# Side-chain replacements in a minibinder modelled against a cupin domain protein

Target, an (S)-ureidoglycine aminohydrolase cupin domain-containing protein from Saliceae: MASMIISPTFSINRSSRDCKILKNTIRQCQGIKAMHIEKPLEELYNIRVERKVSRDKLAELGVSKWSVWKTDKCKLPWDWQVDQLVYIEEGEVRVVPEGSKKYMRFVAGDLVRYPKWFEADLFFNAPYQERYSFRAYGDDS

Starting minibinder, 76 residues: NEEEEQRALTQAMFRLAEAEQPVVQAVYMAGPPEVAAEYMRLRRIVFRSRSLAEYRRKKREMEAFLRANGYEIPPQ

The predicted pose of the binder on its target:
């Protein structure tokens, strides 16, 4: 067991109960959301997702040659300096974009493209495993 | 020529992004917050480099910072 249970942050002074604070913030924002019809979060942040990706598509992309990343349950802040294409093999991730009170959820079988300069808090449930590849272009398919 | 340099710079950045991912995870998840903040700042500078010379210089600075704090990115 190599991962920390407590999510790392940039602030030493943060409360050990960060999960409760996040839950309260999400609850407040959900009240506001009910009054407004909006685009999917993926569209707002230019996140491309393909669900239940076929064996043939994975072979076409060469996913078996991609790097593997695994984690246990954790919170991980992340900032993409390069476009990243991710195929989730196991588990789920909840992605909270910087400046948002909502999240996107991606699960095993999903192929996700995170654009360069995207920033988010990532919340993983254990066990989580993905394969990933970095991309030069914003539009890849 | 300048297009060849930009392609080389882009490829170097892809290799770095691949090589550093386990180190970013270790620092962001378990490192001291001040080390994580400085590493994030240095990463942004490296990935915004406009020439190979600037990239190599800034990368060396980032790598020195990481080593001083007990981390190392594998060679690319």
């Amino acid at each position: 067991m190599a991962s920390m249970i407590i999510s790392p942050t940039f602030s030493i002074n943060r409360s050990s109960r960060d999960c409760k604070i996040l839950k309260n913030t999400i609850r407040q924002c959900q009240g506001i959301k009910a009054m407004h019809i909006e685009k999917p979060l993926e569209e707002l942040y230019n996140i491309r997702v393909e669900r239940k990706v076929s064996r043939d598509k994975l072979a076409e992309l060469g996913v078996s040659k991609w790097s593997v990343w695994k984690t246990d349950k954790c919170k991980l802040p992340w900032d993409w300096q390069v476009d990243q294409l991710v195929y989730i093999e196991e588990g789920e991730v909840r992605v909270v974009p910087e400046g948002s009170k909502k999240y996107m959820r991606f699960v095993a079988g999903d192929l996700v493209r995170y654009p360069k300069w995207f920033e988010a808090d990532l919340f993983f449930n254990a066990p989580y495993q993905e394969r990933y590849s970095f991309r030069a272009y914003g539009d890849d398919s | 020529n300048e297009e060849e340099e930009q392609r080389a710079l882009t490829q170097a950045m892809f290799r770095l992004a691949e090589a550093e991912q386990p180190v970013v995870q270790a620092v962001y998840m378990a490192g001291p917050p001040e080390v994580a903040a400085e590493y994030m700042r240095l990463r942004r500078i490296v990935f915004r480099s406009r020439s190979l010379a600037e990239y190599r210089r800034k990368k060396r600075e980032m790598e020195a910072f990481l080593r001083a704090n007990g981390y190392e990115i594998p060679p690319q």

The site lay mainly on the target's strands. Binder helix 1 covered an aromatic surface formed by target Trp69, Trp78, Tyr132 and Phe134, while helix 2 met target Asp79, Gln81, Val82, Trp117 and Glu119. All structures and binding outcomes were computed, and nothing was measured.

Each variant carried replacements in the binder and was compared with the parent sequence, the best design at that point.

## 1. p.Glu18Leu

Binder Glu18, in helix 1, hydrogen-bonded to target Ser67 and lay against target Phe134. The model suggested that p.Glu18Leu left affinity far lower than before. No reliable pose emerged. Leucine keeps a hydrocarbon surface but cannot accept a side-chain hydrogen bond, which may explain the loss.

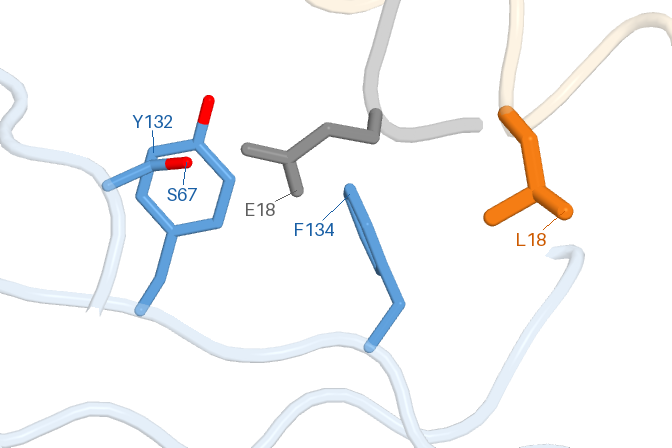
Binder p.Glu18Leu, with the old side chain gray, the new one orange, and target Ser67, Tyr132 and Phe134 blue. In every panel, a dashed line is a polar contact in that particular model; the discussion ignores those that don't recur across predictions.

## 2. p.Gln21Ser and p.Arg43Asn

Binder Gln21, in helix 1, touched target Trp78 and Tyr132, and Arg43, in helix 2, formed a salt bridge with target Asp79. Together, p.Gln21Ser and p.Arg43Asn were predicted to leave the binder holding the target much less tightly. Its placement became uncertain. Both shorter side chains may have fallen short of their partners, but their effects could not be separated.

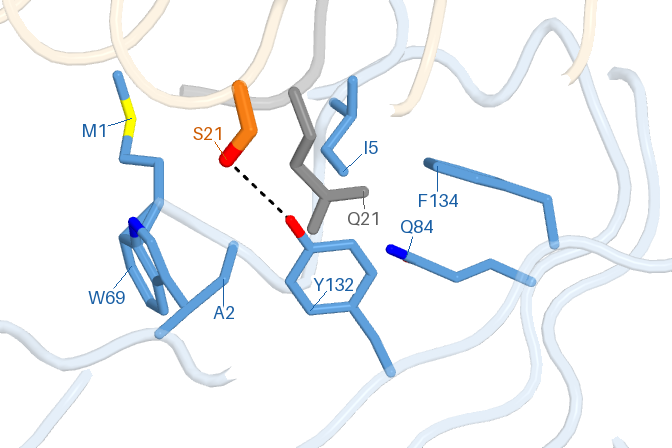
Binder p.Gln21Ser with target residues including Trp69, Gln84, Tyr132 and Phe134.

## 3. p.Glu18Lys

This replacement reversed the charge of the binder glutamate beside target Ser67 and Phe134. Under p.Glu18Lys, the interface was expected to become far weaker. The complex could not be modelled with confidence. Lysine, although polar, cannot accept a hydrogen bond as a carboxylate does, so polarity alone seemed insufficient.

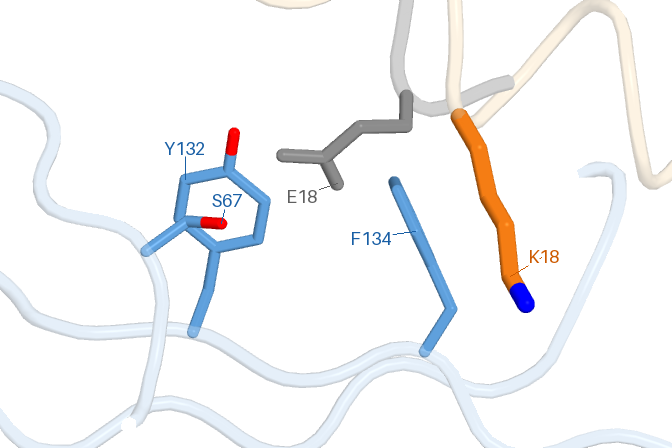
Binder p.Glu18Lys with target Ser67, Tyr132 and Phe134.

## 4. p.Glu18Pro

The replacement p.Glu18Pro removed the same partner of target Ser67 and Phe134. It hurt predicted binding severely, leaving no dependable pose. Proline lacks the carboxylate and also a backbone amide hydrogen, so it may additionally have distorted helix 1.

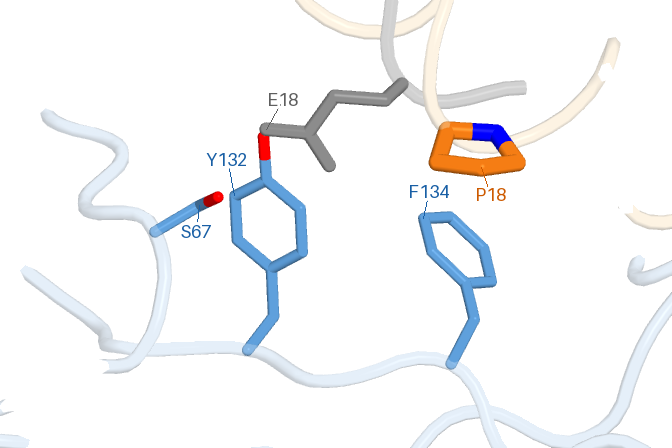
Binder p.Glu18Pro with target Ser67, Tyr132 and Phe134.

## 5. p.Ala17Trp

Binder Ala17, in helix 1, sat against target Val82 and Phe134. If p.Ala17Trp were made, the model indicated, binding would be badly compromised. No convincing arrangement of the chains was found. An indole was probably too large for a space that had held a methyl group.

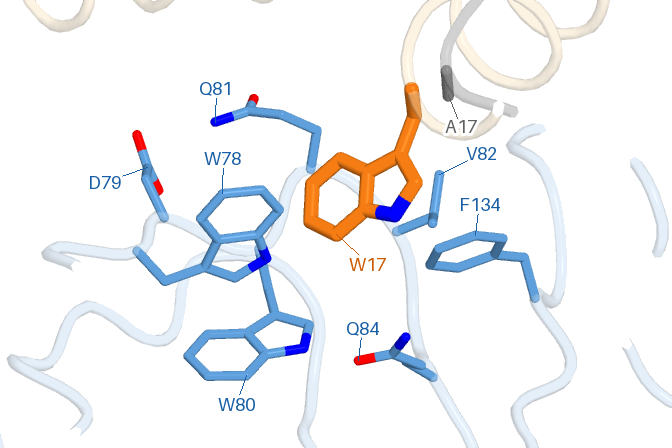
Binder p.Ala17Trp with target residues including Trp78, Val82, Gln84 and Phe134.

## 6. p.Met29His

Binder Met29, late in helix 1, rested on target Cys74 and Leu76. The p.Met29His variant, modelled in complex with the target, was seemingly a weaker binder. His29 kept only target Cys74, and binder Tyr28 lost its packing with target Trp78 and its hydrogen bond to target Asp79. New contacts, from binder Gln25 to target Thr71 and binder Arg43 to target Trp78, apparently did not compensate. Flexible, nonpolar methionine probably fitted this patch better.

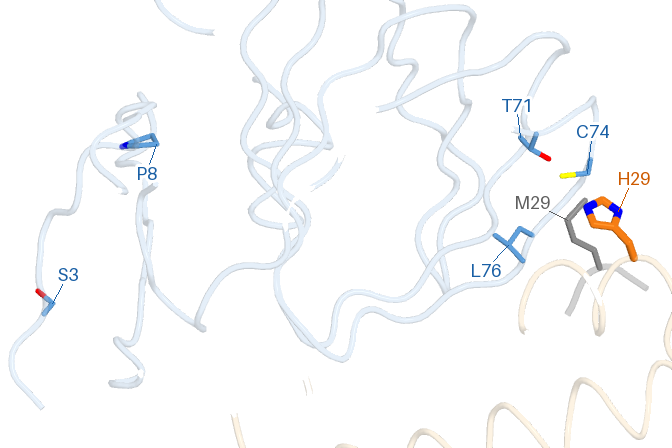
Binder p.Met29His with target residues including Thr71, Cys74 and Leu76.

## 7. p.Gln21His

Binder Gln21 lay against target Trp78 and Tyr132. The model suggested that p.Gln21His left affinity far higher than before, and this variant became the parent sequence. His21 kept both contacts and added target Phe134, although binder Tyr28 lost touch with target Pro77. A flat imidazole ring may fit among aromatic side chains better than a flexible amide while remaining polar.

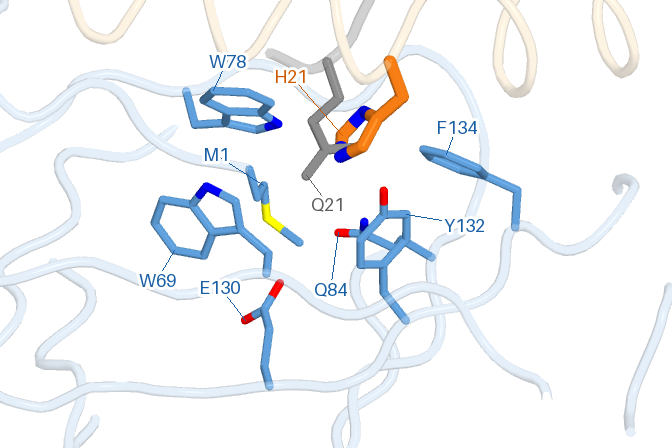
Binder p.Gln21His with target residues including Trp69, Trp78, Tyr132 and Phe134.

## 8. p.Gly31Leu

Binder Gly31, in the loop after helix 1, made no consistent target contact. By prediction, p.Gly31Leu left the binder attached much less tightly. Leu31 made no lasting contact either, but the pose shifted. Binder Glu18 and His21 gained contacts, while binder Tyr28 lost its packing with target Trp78 and its hydrogen bond to target Asp79. Glycine may permit a turn that leucine strains.

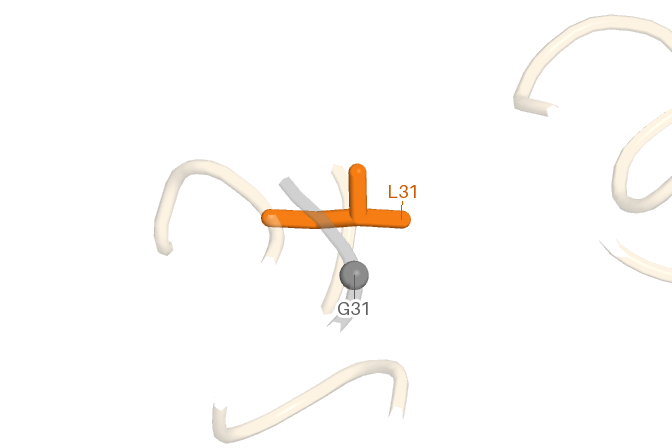
Binder p.Gly31Leu, with no target residue near enough to be drawn.

## 9. p.Tyr28Trp

Binder Tyr28, in helix 1, contacted target Trp78 and Asp79 and hydrogen-bonded to the latter. Under p.Tyr28Trp, the computed interface became far weaker. The binder moved, placing Trp28 against target Leu76 and Pro77. Target Asp79 lost binder Met40 and gained a salt bridge with binder Arg44. The larger ring, lacking a hydroxyl, probably could not reproduce tyrosine's combination of packing and hydrogen bonding.

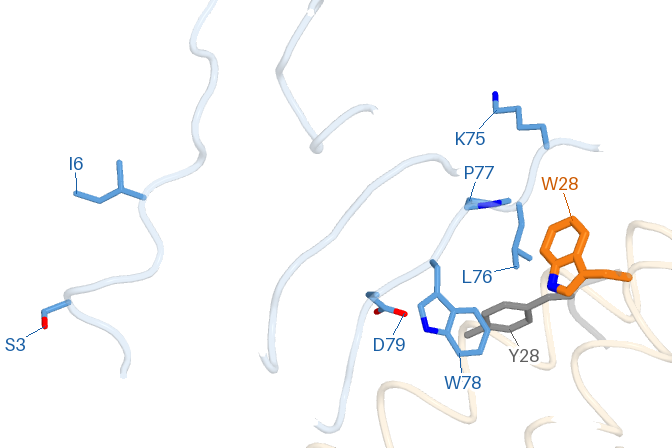
Binder p.Tyr28Trp with target residues including Leu76, Pro77, Trp78 and Asp79.

## 10. p.Ala36Leu and p.Arg44Gln

In binder helix 2, Ala36 grazed target Phe10 and Arg44 formed a salt bridge with target Glu119. The pair p.Ala36Leu and p.Arg44Gln hurt predicted binding greatly. Leu36 had no regular partner, and Gln44 only brushed target Asp79 and Gln81. In the altered pose, binder Tyr28 gave up target Trp78 and the Asp79 hydrogen bond for target Trp69, Lys73 and the Lys75 backbone. Added bulk, lost charge or both could have been responsible.

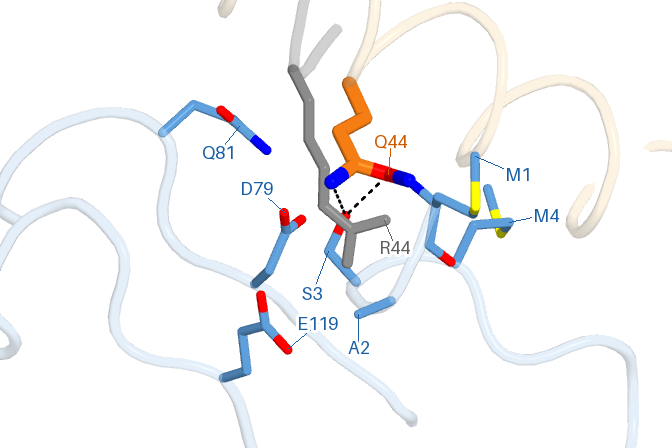
Binder p.Arg44Gln with target residues including Asp79, Gln81 and Glu119.

## 11. p.Glu18Leu and p.His21Trp

In the parent sequence, Glu18 touched target Phe134, and His21 touched target Trp78, Tyr132 and Phe134. If p.Glu18Leu and p.His21Trp were made, binding would be expected to suffer heavily. The binder could not be placed reliably. Leu18 had already been damaging alone, so this variant said little about Trp21 except that it offered no rescue.

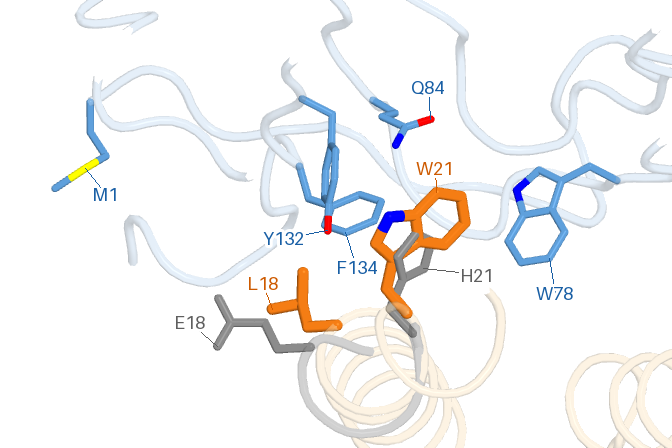
Binder p.His21Trp and p.Glu18Leu with target residues including Trp78, Tyr132 and Phe134.

## 12. p.Val24Tyr and p.Ala37Leu

Binder Val24, in helix 1, leaned on target Trp78, whereas Ala37, in helix 2, had no persistent target contact. As modelled, p.Val24Tyr and p.Ala37Leu left the binder holding the target far less tightly. Tyr24 kept target Trp78 and hydrogen-bonded to the backbone of target Pro77 and Asp79, while Leu37 remained unengaged. The pose shifted, and binder Tyr28 again lost its usual packing and hydrogen bond. Tyr24 may have displaced it, although a contribution from Leu37 could not be excluded.

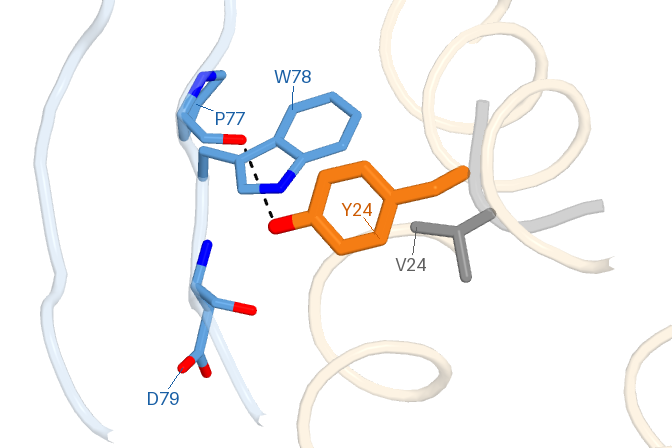
Binder p.Val24Tyr with target Pro77, Trp78 and Asp79.

## 13. p.Phe14Leu and p.Phe47Tyr

Binder Phe14, in helix 1, contacted target Val82, Arg135 and Ala136, and binder Phe47, in helix 2, contacted target Gln81, Val82 and Trp117. Under p.Phe14Leu and p.Phe47Tyr, the predicted interface became far stronger, and both were carried forward. Leu14 exchanged target Val82 for Phe134, while Tyr47 kept target Gln81 and Val82 but lost Trp117. The smaller leucine may have settled more closely against the strand, but this variant alone could not assign the credit.

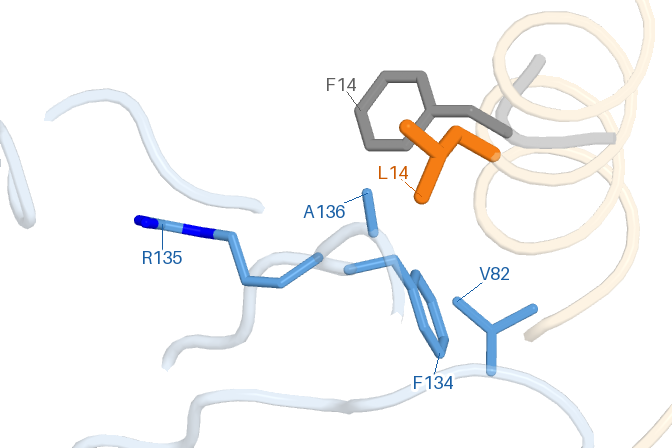
Binder p.Phe14Leu with target Val82, Phe134, Arg135 and Ala136.

## 14. p.Met40Leu

Binder Met40, in helix 2, lay against target Asp79. The model suggested that p.Met40Leu left affinity about where it was, and the parent sequence was retained. Leu40 made the same contact, so a similarly sized nonpolar side chain apparently sufficed.

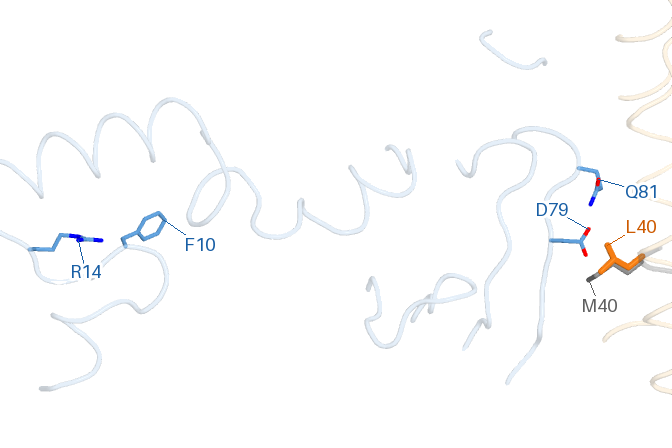
Binder p.Met40Leu with target Phe10, Arg14, Asp79 and Gln81.

## 15. p.Ala36Ser

Binder Ala36 now touched target Ile6. If p.Ala36Ser were made, predicted binding would be essentially untouched, and the replacement was not kept. Ser36 had no consistent target partner, which suggested that the alanine contact contributed little.

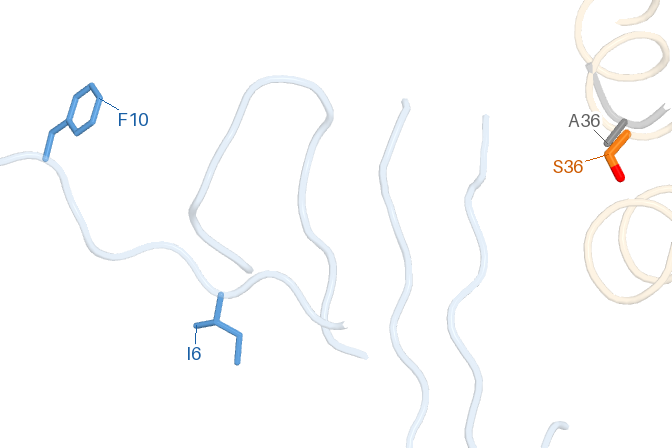
Binder p.Ala36Ser with target Ile6 and Phe10.

## 16. p.Gln25Val

Binder Gln25, in helix 1, hydrogen-bonded to target Trp69 and lay against target Trp69 and Trp78. The p.Gln25Val variant, modelled with the target, was seemingly a stronger binder and became the parent sequence. Val25 touched both tryptophans without the hydrogen bond. Binder His21 gained contact with target Trp69 and a hydrogen bond to target Tyr132. Target Val82 met binder Leu14 instead of Ala17, and binder Arg48 lost a hydrogen bond to target Gln81. Compact, nonpolar valine probably suited the indole surfaces and may have given His21 room.

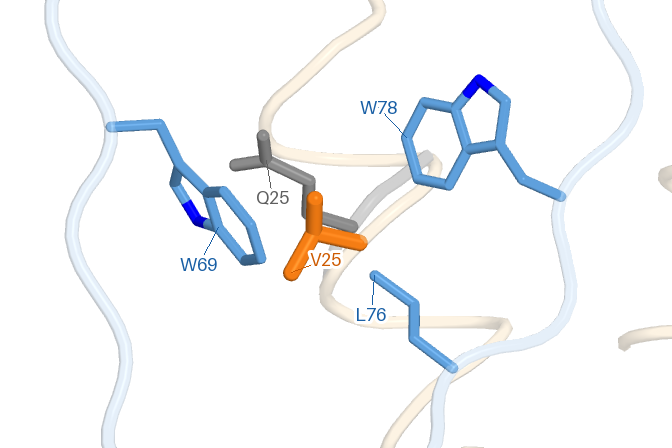
Binder p.Gln25Val with target Trp69, Leu76 and Trp78.

## 17. p.Ala36Gln

In this parent sequence, Ala36 had no regular target contact. Under p.Ala36Gln, the computed interface became neither appreciably stronger nor weaker, and alanine was retained. Gln36 also found no partner, consistent with a peripheral position.

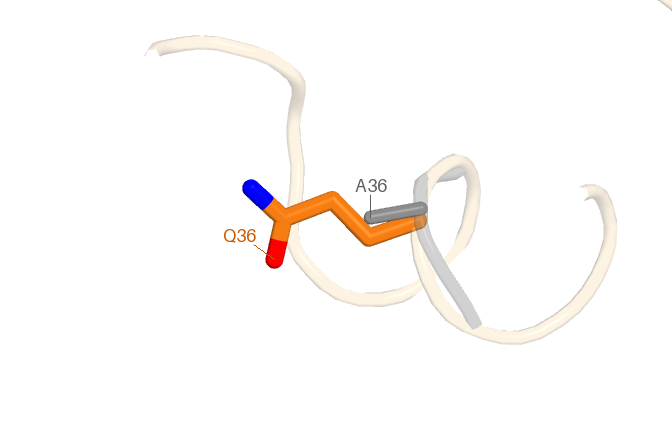
Binder p.Ala36Gln, with the old binder laid onto the new pose and no target residue near enough to be drawn.

## 18. p.Arg44Leu

Binder Arg44 formed a salt bridge with target Glu119. The replacement p.Arg44Leu scarcely changed predicted binding and was not carried forward. Leu44 rested on target Trp117 instead, and binder Leu14 lost target Val82. Either the salt bridge contributed little or the new nonpolar contact offset its loss.

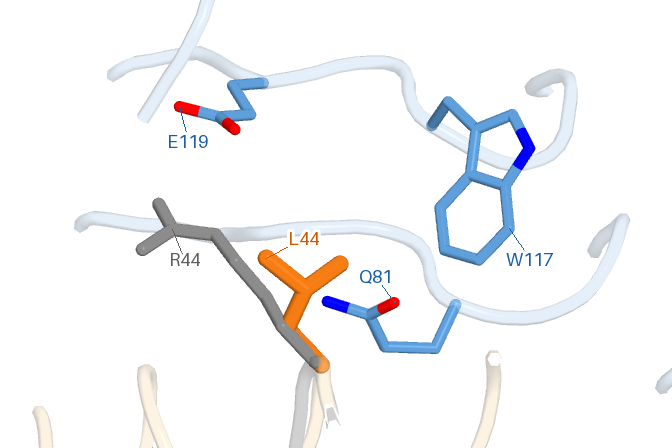
Binder p.Arg44Leu with target Gln81, Trp117 and Glu119.

## 19. p.Tyr47Phe

Binder Tyr47 contacted target Gln81, Val82 and Trp117. The model suggested that p.Tyr47Phe left affinity roughly where it was, so tyrosine stayed. Phe47 kept target Gln81 and Val82 but not Trp117, and target Val82 met binder Ala17 instead of Leu14. The hydroxyl seemed dispensable, which pointed to Leu14 as the likelier source of the gain in variant 13.

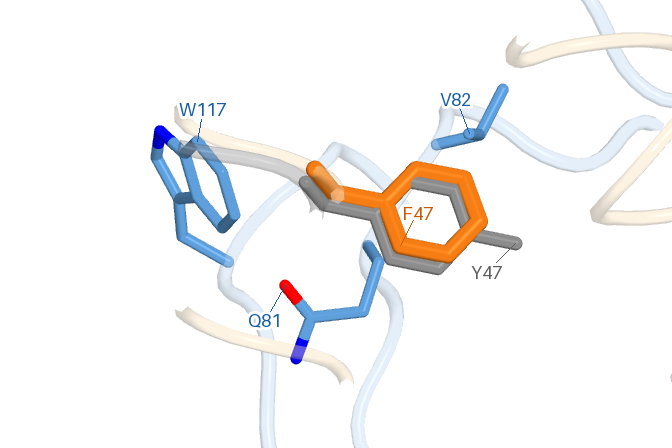
Binder p.Tyr47Phe with target Gln81, Val82 and Trp117.

## Final design and preferences of the site

The best design overall was variant 16: NEEEEQRALTQAMLRLAEAEHPVVVAVYMAGPPEVAAEYMRLRRIVYRSRSLAEYRRKKREMEAFLRANGYEIPPQ

It combined p.Phe14Leu, p.Gln21His, p.Gln25Val and p.Phe47Tyr. Its interface was modelled with confidence, and its predicted binding was far better than that of the starting design.

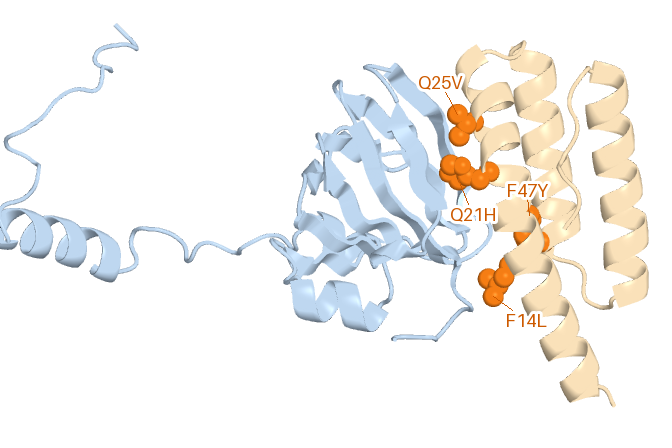
The final complex, with the target pale blue, the binder pale orange and side chains that differ from the start as orange spheres.

The predictions favored compact side chains where binder helix 1 crossed the target's aromatic surface: histidine at 21, valine at 25, alanine at 17, and probably leucine at 14 and valine at 24. Around these they favored binder Glu18 beside target Ser67 and Phe134, binder Met29 against target Leu76, and binder Tyr28 spanning target Trp78 and Asp79. Every poorer variant that still had a defined pose lost that tyrosine's hydrogen bond to target Asp79.

On binder helix 2, the favored designs kept Arg43 paired with target Asp79, although it was never replaced alone. Other positions were more permissive, accepting methionine or leucine at 40, arginine or leucine at 44, tyrosine or phenylalanine at 47, and alanine, serine or glutamine at 36.

The predictions argued against giving up the binder's glutamate at 18, placing tryptophan at 17 or 28, putting histidine at 29, or exchanging the loop glycine at 31 for leucine. Extra contacts brought no predicted benefit when they came with a shifted pose.